The target is an NTF2-related export protein from Neoptera, possibly one domain of it: MHTNDLKTKIDQACRTAEEFTKLYYESLDKRRYLISRLYLDTATLIWNGNGIEGKDNIQKFWTDLPPSDHSVFTLDAQPITGPEVADQLTFLVKVGGQVKYDDKTSKSFNQSFLIAAMGDKWKIVSDCFRVQEALENVN

The starting design is a 65-residue minibinder: MRKLRIKKNSNEAGPSEYIVKDEDGNLYRFYAIDFDEIEVDFDTGIVTVTYFDEEIELKVPLEKI

Predicted structure:
Amino acid sequence: MHTNDLKTKIDQACRTAEEFTKLYYESLDKRRYLISRLYLDTATLIWNGNGIEGKDNIQKFWTDLPPSDHSVFTLDAQPITGPEVADQLTFLVKVGGQVKYDDKTSKSFNQSFLIAAMGDKWKIVSDCFRVQEALENVN
Amino acid sequence: MRKLRIKKNSNEAGPSEYIVKDEDGNLYRFYAIDFDEIEVDFDTGIVTVTYFDEEIELKVPLEKI
Repeated sequence: MHTNDLKTKIDQACRTAEEFTKLYYESLDKRRYLISRLYLDTATLIWNGNGIEGKDNIQKFWTDLPPSDHSVFTLDAQPITGPEVADQLTFLVKVGGQVKYDDKTSKSFNQSFLIAAMGDKWKIVSDCFRVQEALENVN
Repeated sequence: MRKLRIKKNSNEAGPSEYIVKDEDGNLYRFYAIDFDEIEVDFDTGIVTVTYFDEEIELKVPLEKI
């Protein structure tokens, strides 16, 4: 009988995702030099279809982007089970919102995290980020 | 006591819910992950959570049970 265990894991995923995304965007927006600490050494980032492997390369990538201000509008989370995650407590987190860069341009973004409990810390295993292009150049 | 400080303890499987009690016996809950230290302020109902050797502070609400 697994129904109560699943409900507990879903509740855990949602609350963990809320706290993790707060920490993530505070780090990325205010203390970007720390962002690699939230990634596993072997983590991957796909940014608008461009793949970056390893936390040091991910740090360099984020550092090269302009200063940002992310606002989260939607947050979904679910536990992930199965052979590919084995015994590791793992959550899929999906974020929707807007990002504002220095020039006051606001763009919609979506981000998906696969986060895993590594000891007493949560780390990103896989990150997919997509920011939408502005359409104002079209008349 | 009006403020309570908690240093990180090790929790496997990553639970995020914490329950604390004030001097009058009232129970409260808050949610936090990965913190180095927290400070619960029972007067304001605000929990201050620090990360990365105090490089980052976040505020989370304290809920009375």

The target's site is mostly helical, running from Gln12 to Leu38, with Leu89 and Asp120 in loops and Lys121 and Trp122 in a strand. All structures and binding effects here are computed, not measured. Each mutant is made from and compared with the best design so far, and only improvements are kept.

## Asp34Asn

Binder loop residue Asp34 rests against target Lys121 and Trp122 and hydrogen-bonds to both. Should Asp34Asn be avoided?

No, it boosts predicted binding and is carried forward. Asn keeps those contacts, and binder Ser16 gains a hydrogen bond to target Thr16. Shedding a negative charge near target Asp120 may help.

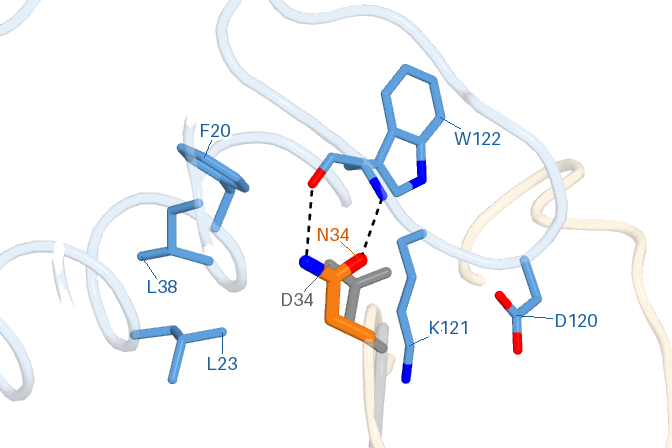
Asp34Asn by target Asp120, Lys121 and Trp122, with the old side chain gray, the new orange and target residues blue. In every panel, a dashed line is a polar contact in that particular model; some don't hold up in repeat predictions, and the text doesn't count them.

## Ile56Lys

Binder Ile56, in a strand, nestles among target Leu23, Glu26, Ser27, Arg31 and Leu34. Does Ile56Lys bring stronger binding?

No, predicted binding weakens sharply. Lys forms a salt bridge with Glu26 but leaves both leucines and brings its positive charge near Arg31. The ion pair apparently cannot replace hydrophobic packing.

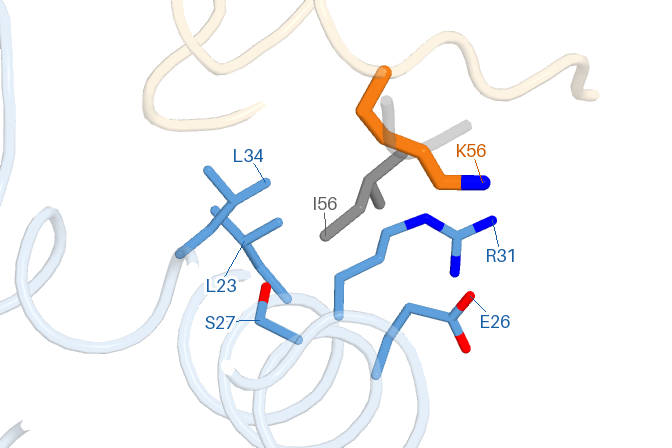
Ile56Lys among target Leu23, Glu26, Arg31 and Leu34.

## Phe35Tyr

Binder loop residue Phe35 only grazes target Lys121. Is Phe35Tyr a tighter or a looser binder?

Neither; computed affinity is about the same. Tyr is equally peripheral, so its hydroxyl probably has little to engage.

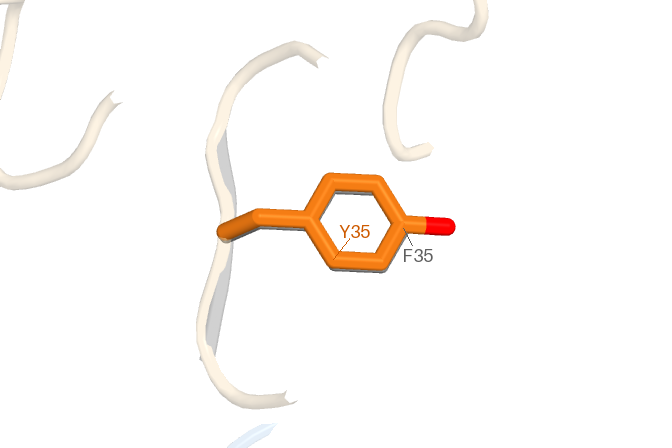
Phe35Tyr, with no target residue near enough to draw.

## Asn34Val

Binder Asn34 hydrogen-bonds to target Lys121 through its own backbone, and also to the backbone of Trp122. Does Asn34Val compromise binding?

Yes, predicted binding suffers. Val touches only Lys121 and both bonds vanish, suggesting that this position needs a polar side chain.

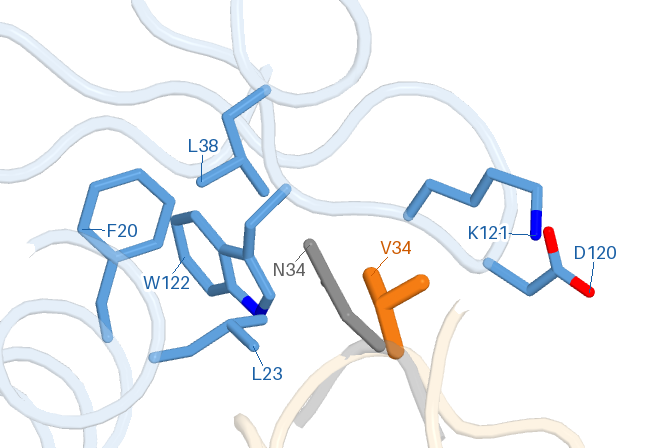
Asn34Val beside target Lys121 and Trp122.

## Tyr31Ala

Binder Tyr31, in a strand, leans on target Arg15. Is it true that Tyr31Ala would impair recognition?

Not true; modelled recognition stays steady, and Tyr is retained. Ala contacts target Arg15 and Glu19, while binder Glu17 gains a salt bridge to Arg15, perhaps offsetting the lost ring.

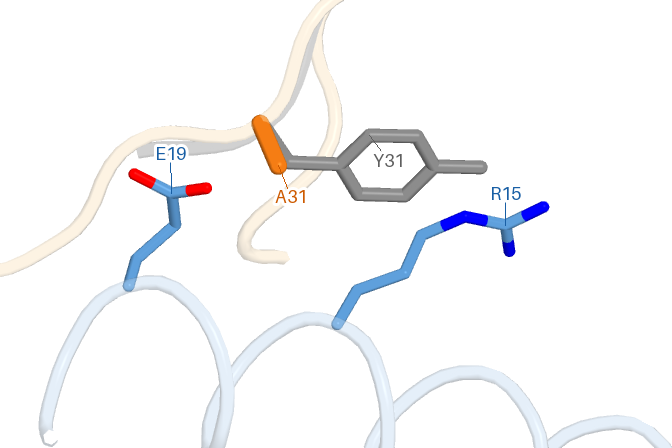
Tyr31Ala beside target Arg15 and Glu19.

## Glu12Gln

Binder loop residue Glu12 brushes target Gly119 and Asp120. Is binding preserved, improved or reduced following Glu12Gln?

Improved, in the prediction, so this edit joins Asp34Asn. The new Gln makes no lasting contact, but binder Pro15 now reaches target Leu89. Relief of repulsion from Asp120 may let the loop settle.

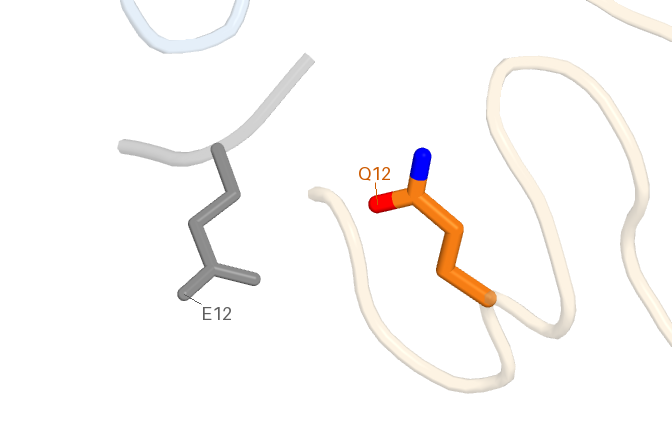
Glu12Gln, with the old binder laid onto the new pose and no target residue near enough to draw.

## Tyr31Glu

Binder Tyr31 now lies across target Arg15 and Glu19. Should Tyr31Glu be avoided?

Yes, predicted binding drops steeply. Glu pairs with Arg15 but sits near target Glu18 and Glu19, and binder Pro15 and Ser16 lose contacts. Repulsion and a displaced loop may both contribute.

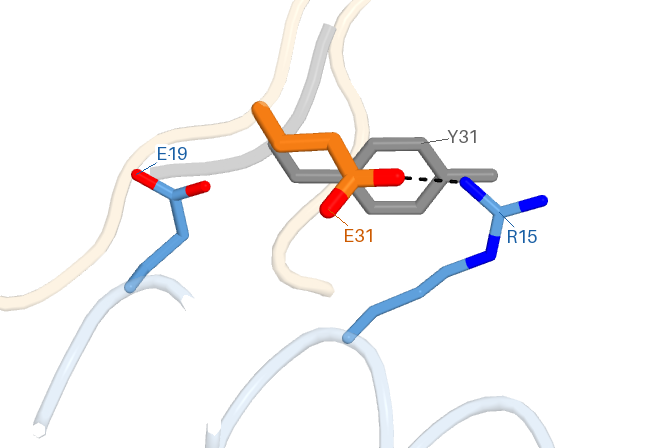
Tyr31Glu beside target Arg15 and Glu19.

## Tyr31Met

Does Tyr31Met, which puts a flexible, uncharged chain in place of the binder's ring against target Arg15 and Glu19, strengthen binding?

No, computed binding is much weaker. Met touches the same pair, so its own contacts do not explain the result. Binder Pro15 again loses target Leu89.

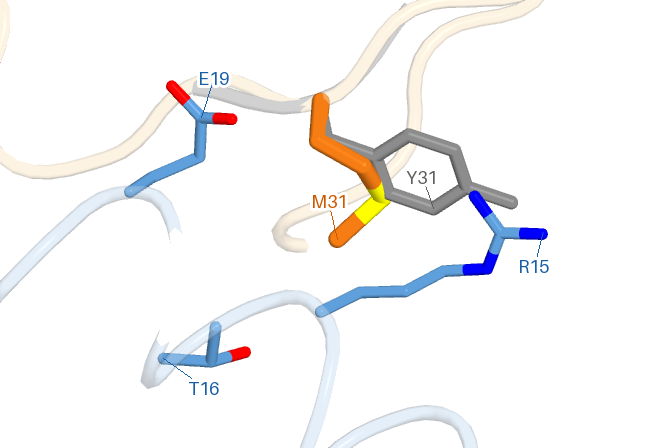
Tyr31Met near target Arg15, Thr16 and Glu19.

## Glu63Gln

Binder loop residue Glu63 forms a salt bridge with target Arg15. Does Glu63Gln make a tighter or a looser binder?

Neither; expected affinity roughly matches the best design so far. Gln has no stable target contact, so the bridge probably contributes little.

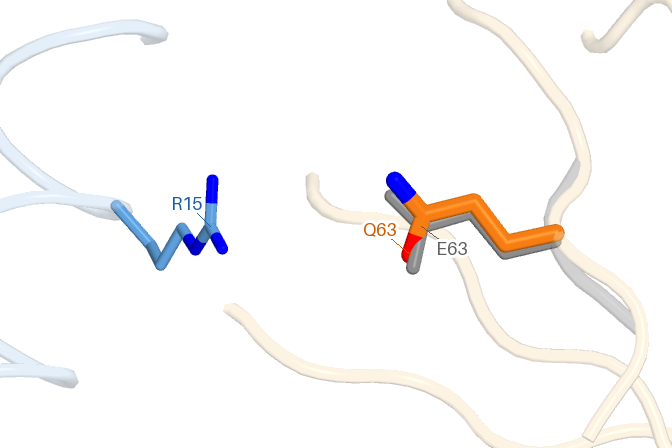
Glu63Gln near target Arg15.

## Ala32Asp

Binder loop residue Ala32 just skims target Glu19. Does Ala32Asp compromise binding?

Yes, severely, according to the prediction. Asp places a negative charge close to Glu19, and repulsion is the likely cost.

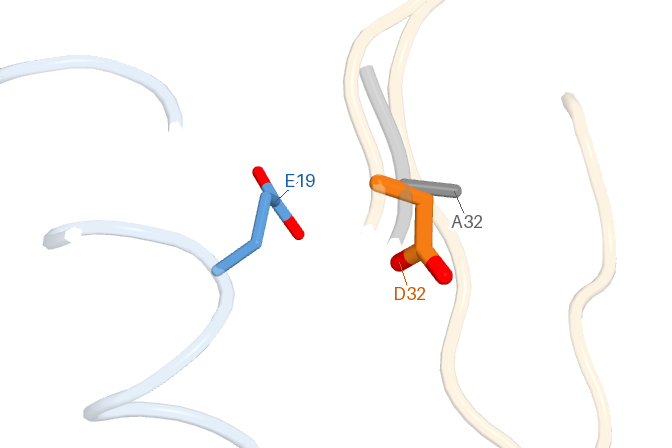
Ala32Asp beside target Glu19.

## Ser16Thr

Binder loop residue Ser16 sits against target Thr16 and hydrogen-bonds to it. Is it true that Ser16Thr would impair recognition?

True, modelled recognition is impaired. The new Thr keeps the bond and touches target Arg15, but binder Pro15 loses target Gln12 and Leu89. The added methyl may nudge the loop aside.

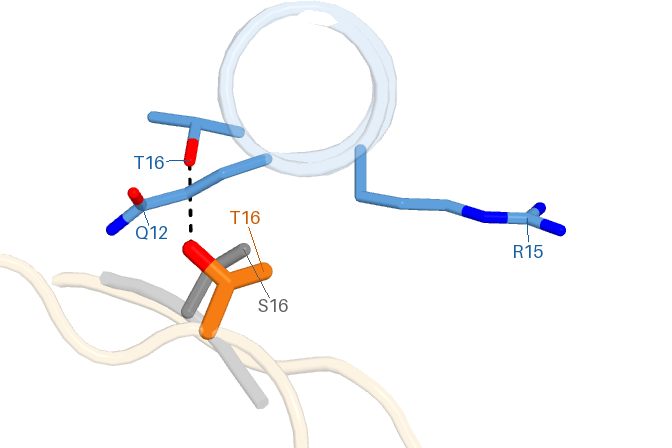
Ser16Thr near target Gln12, Arg15 and Thr16.

## Ser16Lys

Is binding preserved, improved or reduced when Ser16Lys replaces the binder's small hydrogen-bonding partner for target Thr16?

Greatly reduced, as computed. Lys finds no steady partner, and binder Pro15 loses the same contacts. A long, positive side chain probably suits this spot near target Arg15 poorly.

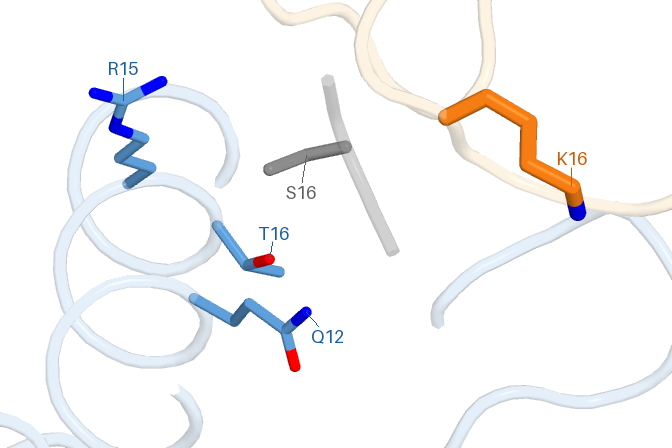
Ser16Lys near target Gln12, Arg15 and Thr16.

## Asn34Gln

Binder Asn34 is hydrogen-bonded to target Lys121 and Trp122. Should Asn34Gln, one carbon longer, be avoided?

Yes, predicted binding falls a long way. Gln keeps the bond to Trp122 and reaches target Leu23, but the backbone bond to Lys121 disappears. Length seems to matter as well as polarity.

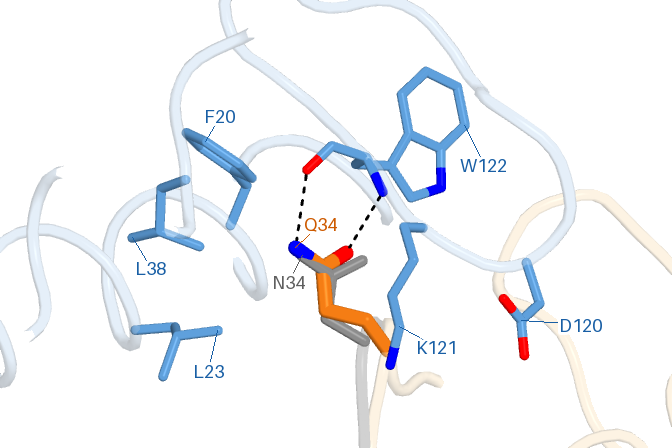
Asn34Gln near target Leu23, Lys121 and Trp122.

## Leu58Lys

Binder Leu58, in a strand, lies against target Lys22 and Glu26. Does Leu58Lys bring stronger binding?

No, modelled binding weakens greatly. The new Lys hardly reaches Glu26 and forms no salt bridge. Leu probably suits the nonpolar stems of these residues, whereas target Lys22 may repel another lysine.

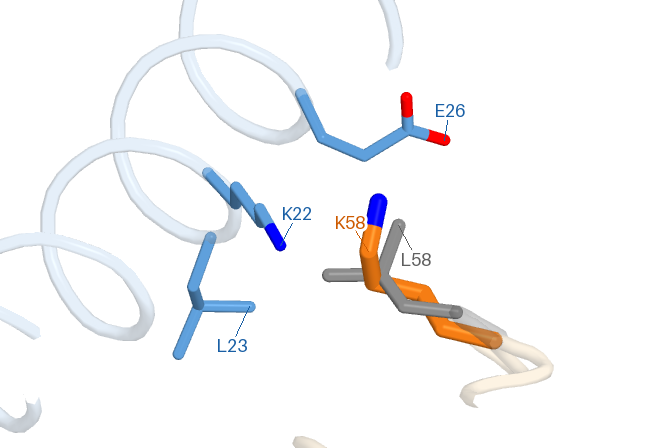
Leu58Lys near target Lys22, Leu23 and Glu26.

## Tyr31Val

Is the binder tighter or looser with Tyr31Val, a small branched residue replacing the ring that meets target Arg15 and Glu19?

Looser, by prediction. Val still touches both. Since Ala was tolerated, albeit before Glu12Gln, lost bulk alone is an unconvincing reason, and the contacts offer no clear alternative.

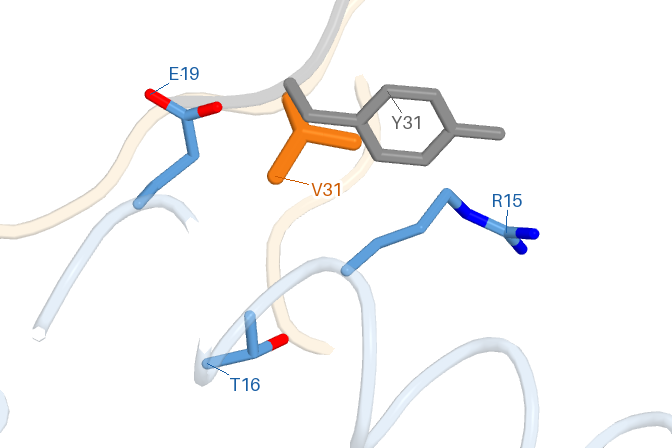
Tyr31Val near target Arg15, Thr16 and Glu19.

## Ile56Met

Binder Ile56 fills the patch formed by target Leu23, Glu26, Ser27, Arg31 and Leu34. Does Ile56Met compromise binding?

Yes, computed binding is heavily compromised. Met touches the same residues, though binder Glu55 loses its salt bridge to Arg31, as it did with Lys. Branched Ile may hold the strand in place better than either flexible chain.

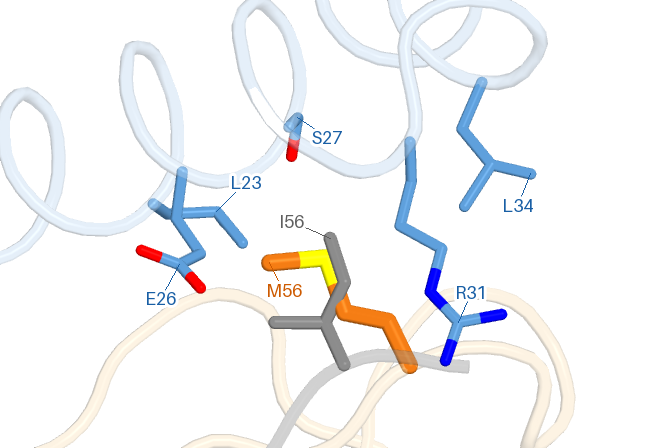
Ile56Met among target Leu23, Glu26, Arg31 and Leu34.

## Phe52Ile

Binder loop residue Phe52 covers target Leu34, Arg37 and Leu38. Is it true that Phe52Ile would impair recognition?

True, and the predicted loss is large. Ile keeps Leu34 and Arg37 but misses Leu38, and binder Pro15 and Ser16 lose contacts too. The ring's reach appears important.

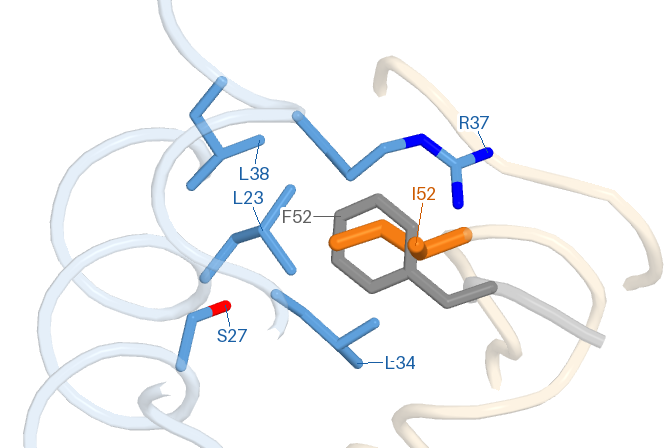
Phe52Ile near target Leu34, Arg37 and Leu38.

## Ile33Pro

Binder loop residue Ile33 tucks against target Glu19, Phe20 and Trp122. Is binding preserved, improved or reduced following Ile33Pro?

Reduced, in the model. Pro keeps those neighbors and adds target Thr16, so lost partners are not the explanation. Its ring may constrain the loop or fit the aromatic surface less well.

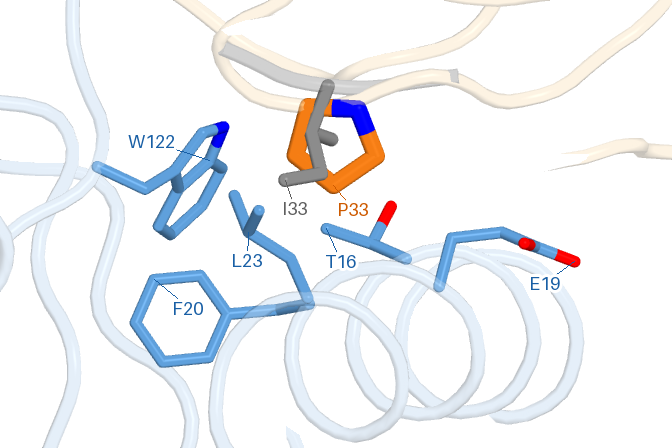
Ile33Pro near target Thr16, Glu19, Phe20 and Trp122.

## Phe52Ala

Should Phe52Ala, which removes the binder's ring from target Leu34, Arg37 and Leu38, be avoided?

Yes, expected binding drops. Ala touches only Arg37, which again suggests the leucines need covering. The contacts do not explain why Ala costs less than Ile.

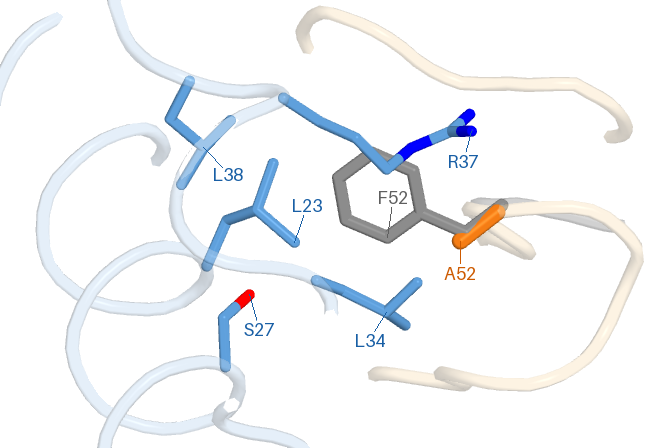
Phe52Ala near target Leu34, Arg37 and Leu38.

## What the target wants

The best design overall carries Glu12Gln and Asp34Asn and is predicted to bind far better than the start, with a confidently modelled interface: MRKLRIKKNSNQAGPSEYIVKDEDGNLYRFYAINFDEIEVDFDTGIVTVTYFDEEIELKVPLEKI

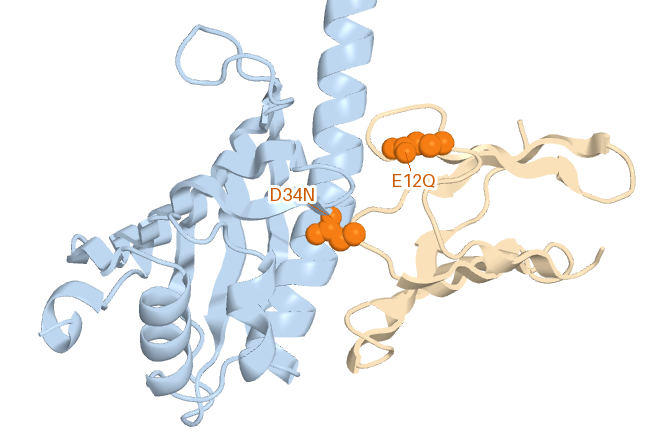
The final complex, with the target pale blue, the binder pale orange and the changed side chains as orange spheres.

The predictions favor well-fitted hydrophobic side chains on the binder: Ile33 against target Phe20 and Trp122, aromatic Phe52 over target Leu34 and Leu38, branched Ile56 between target Leu23 and Leu34, and Leu58 along target Lys22 and Glu26. They also favor short polar residues, with binder Asn34 bonding to target Lys121 and Trp122, and binder Ser16 to target Thr16. At binder position 31, Tyr is the safest choice and only Ala matched it, while positions 35 and 63 tolerate the conservative swaps tried.

The predictions disfavor acidic binder residues near target Glu19 or Asp120, larger side chains at binder positions 16 and 34, proline at 33, and giving up hydrophobic packing for a charge.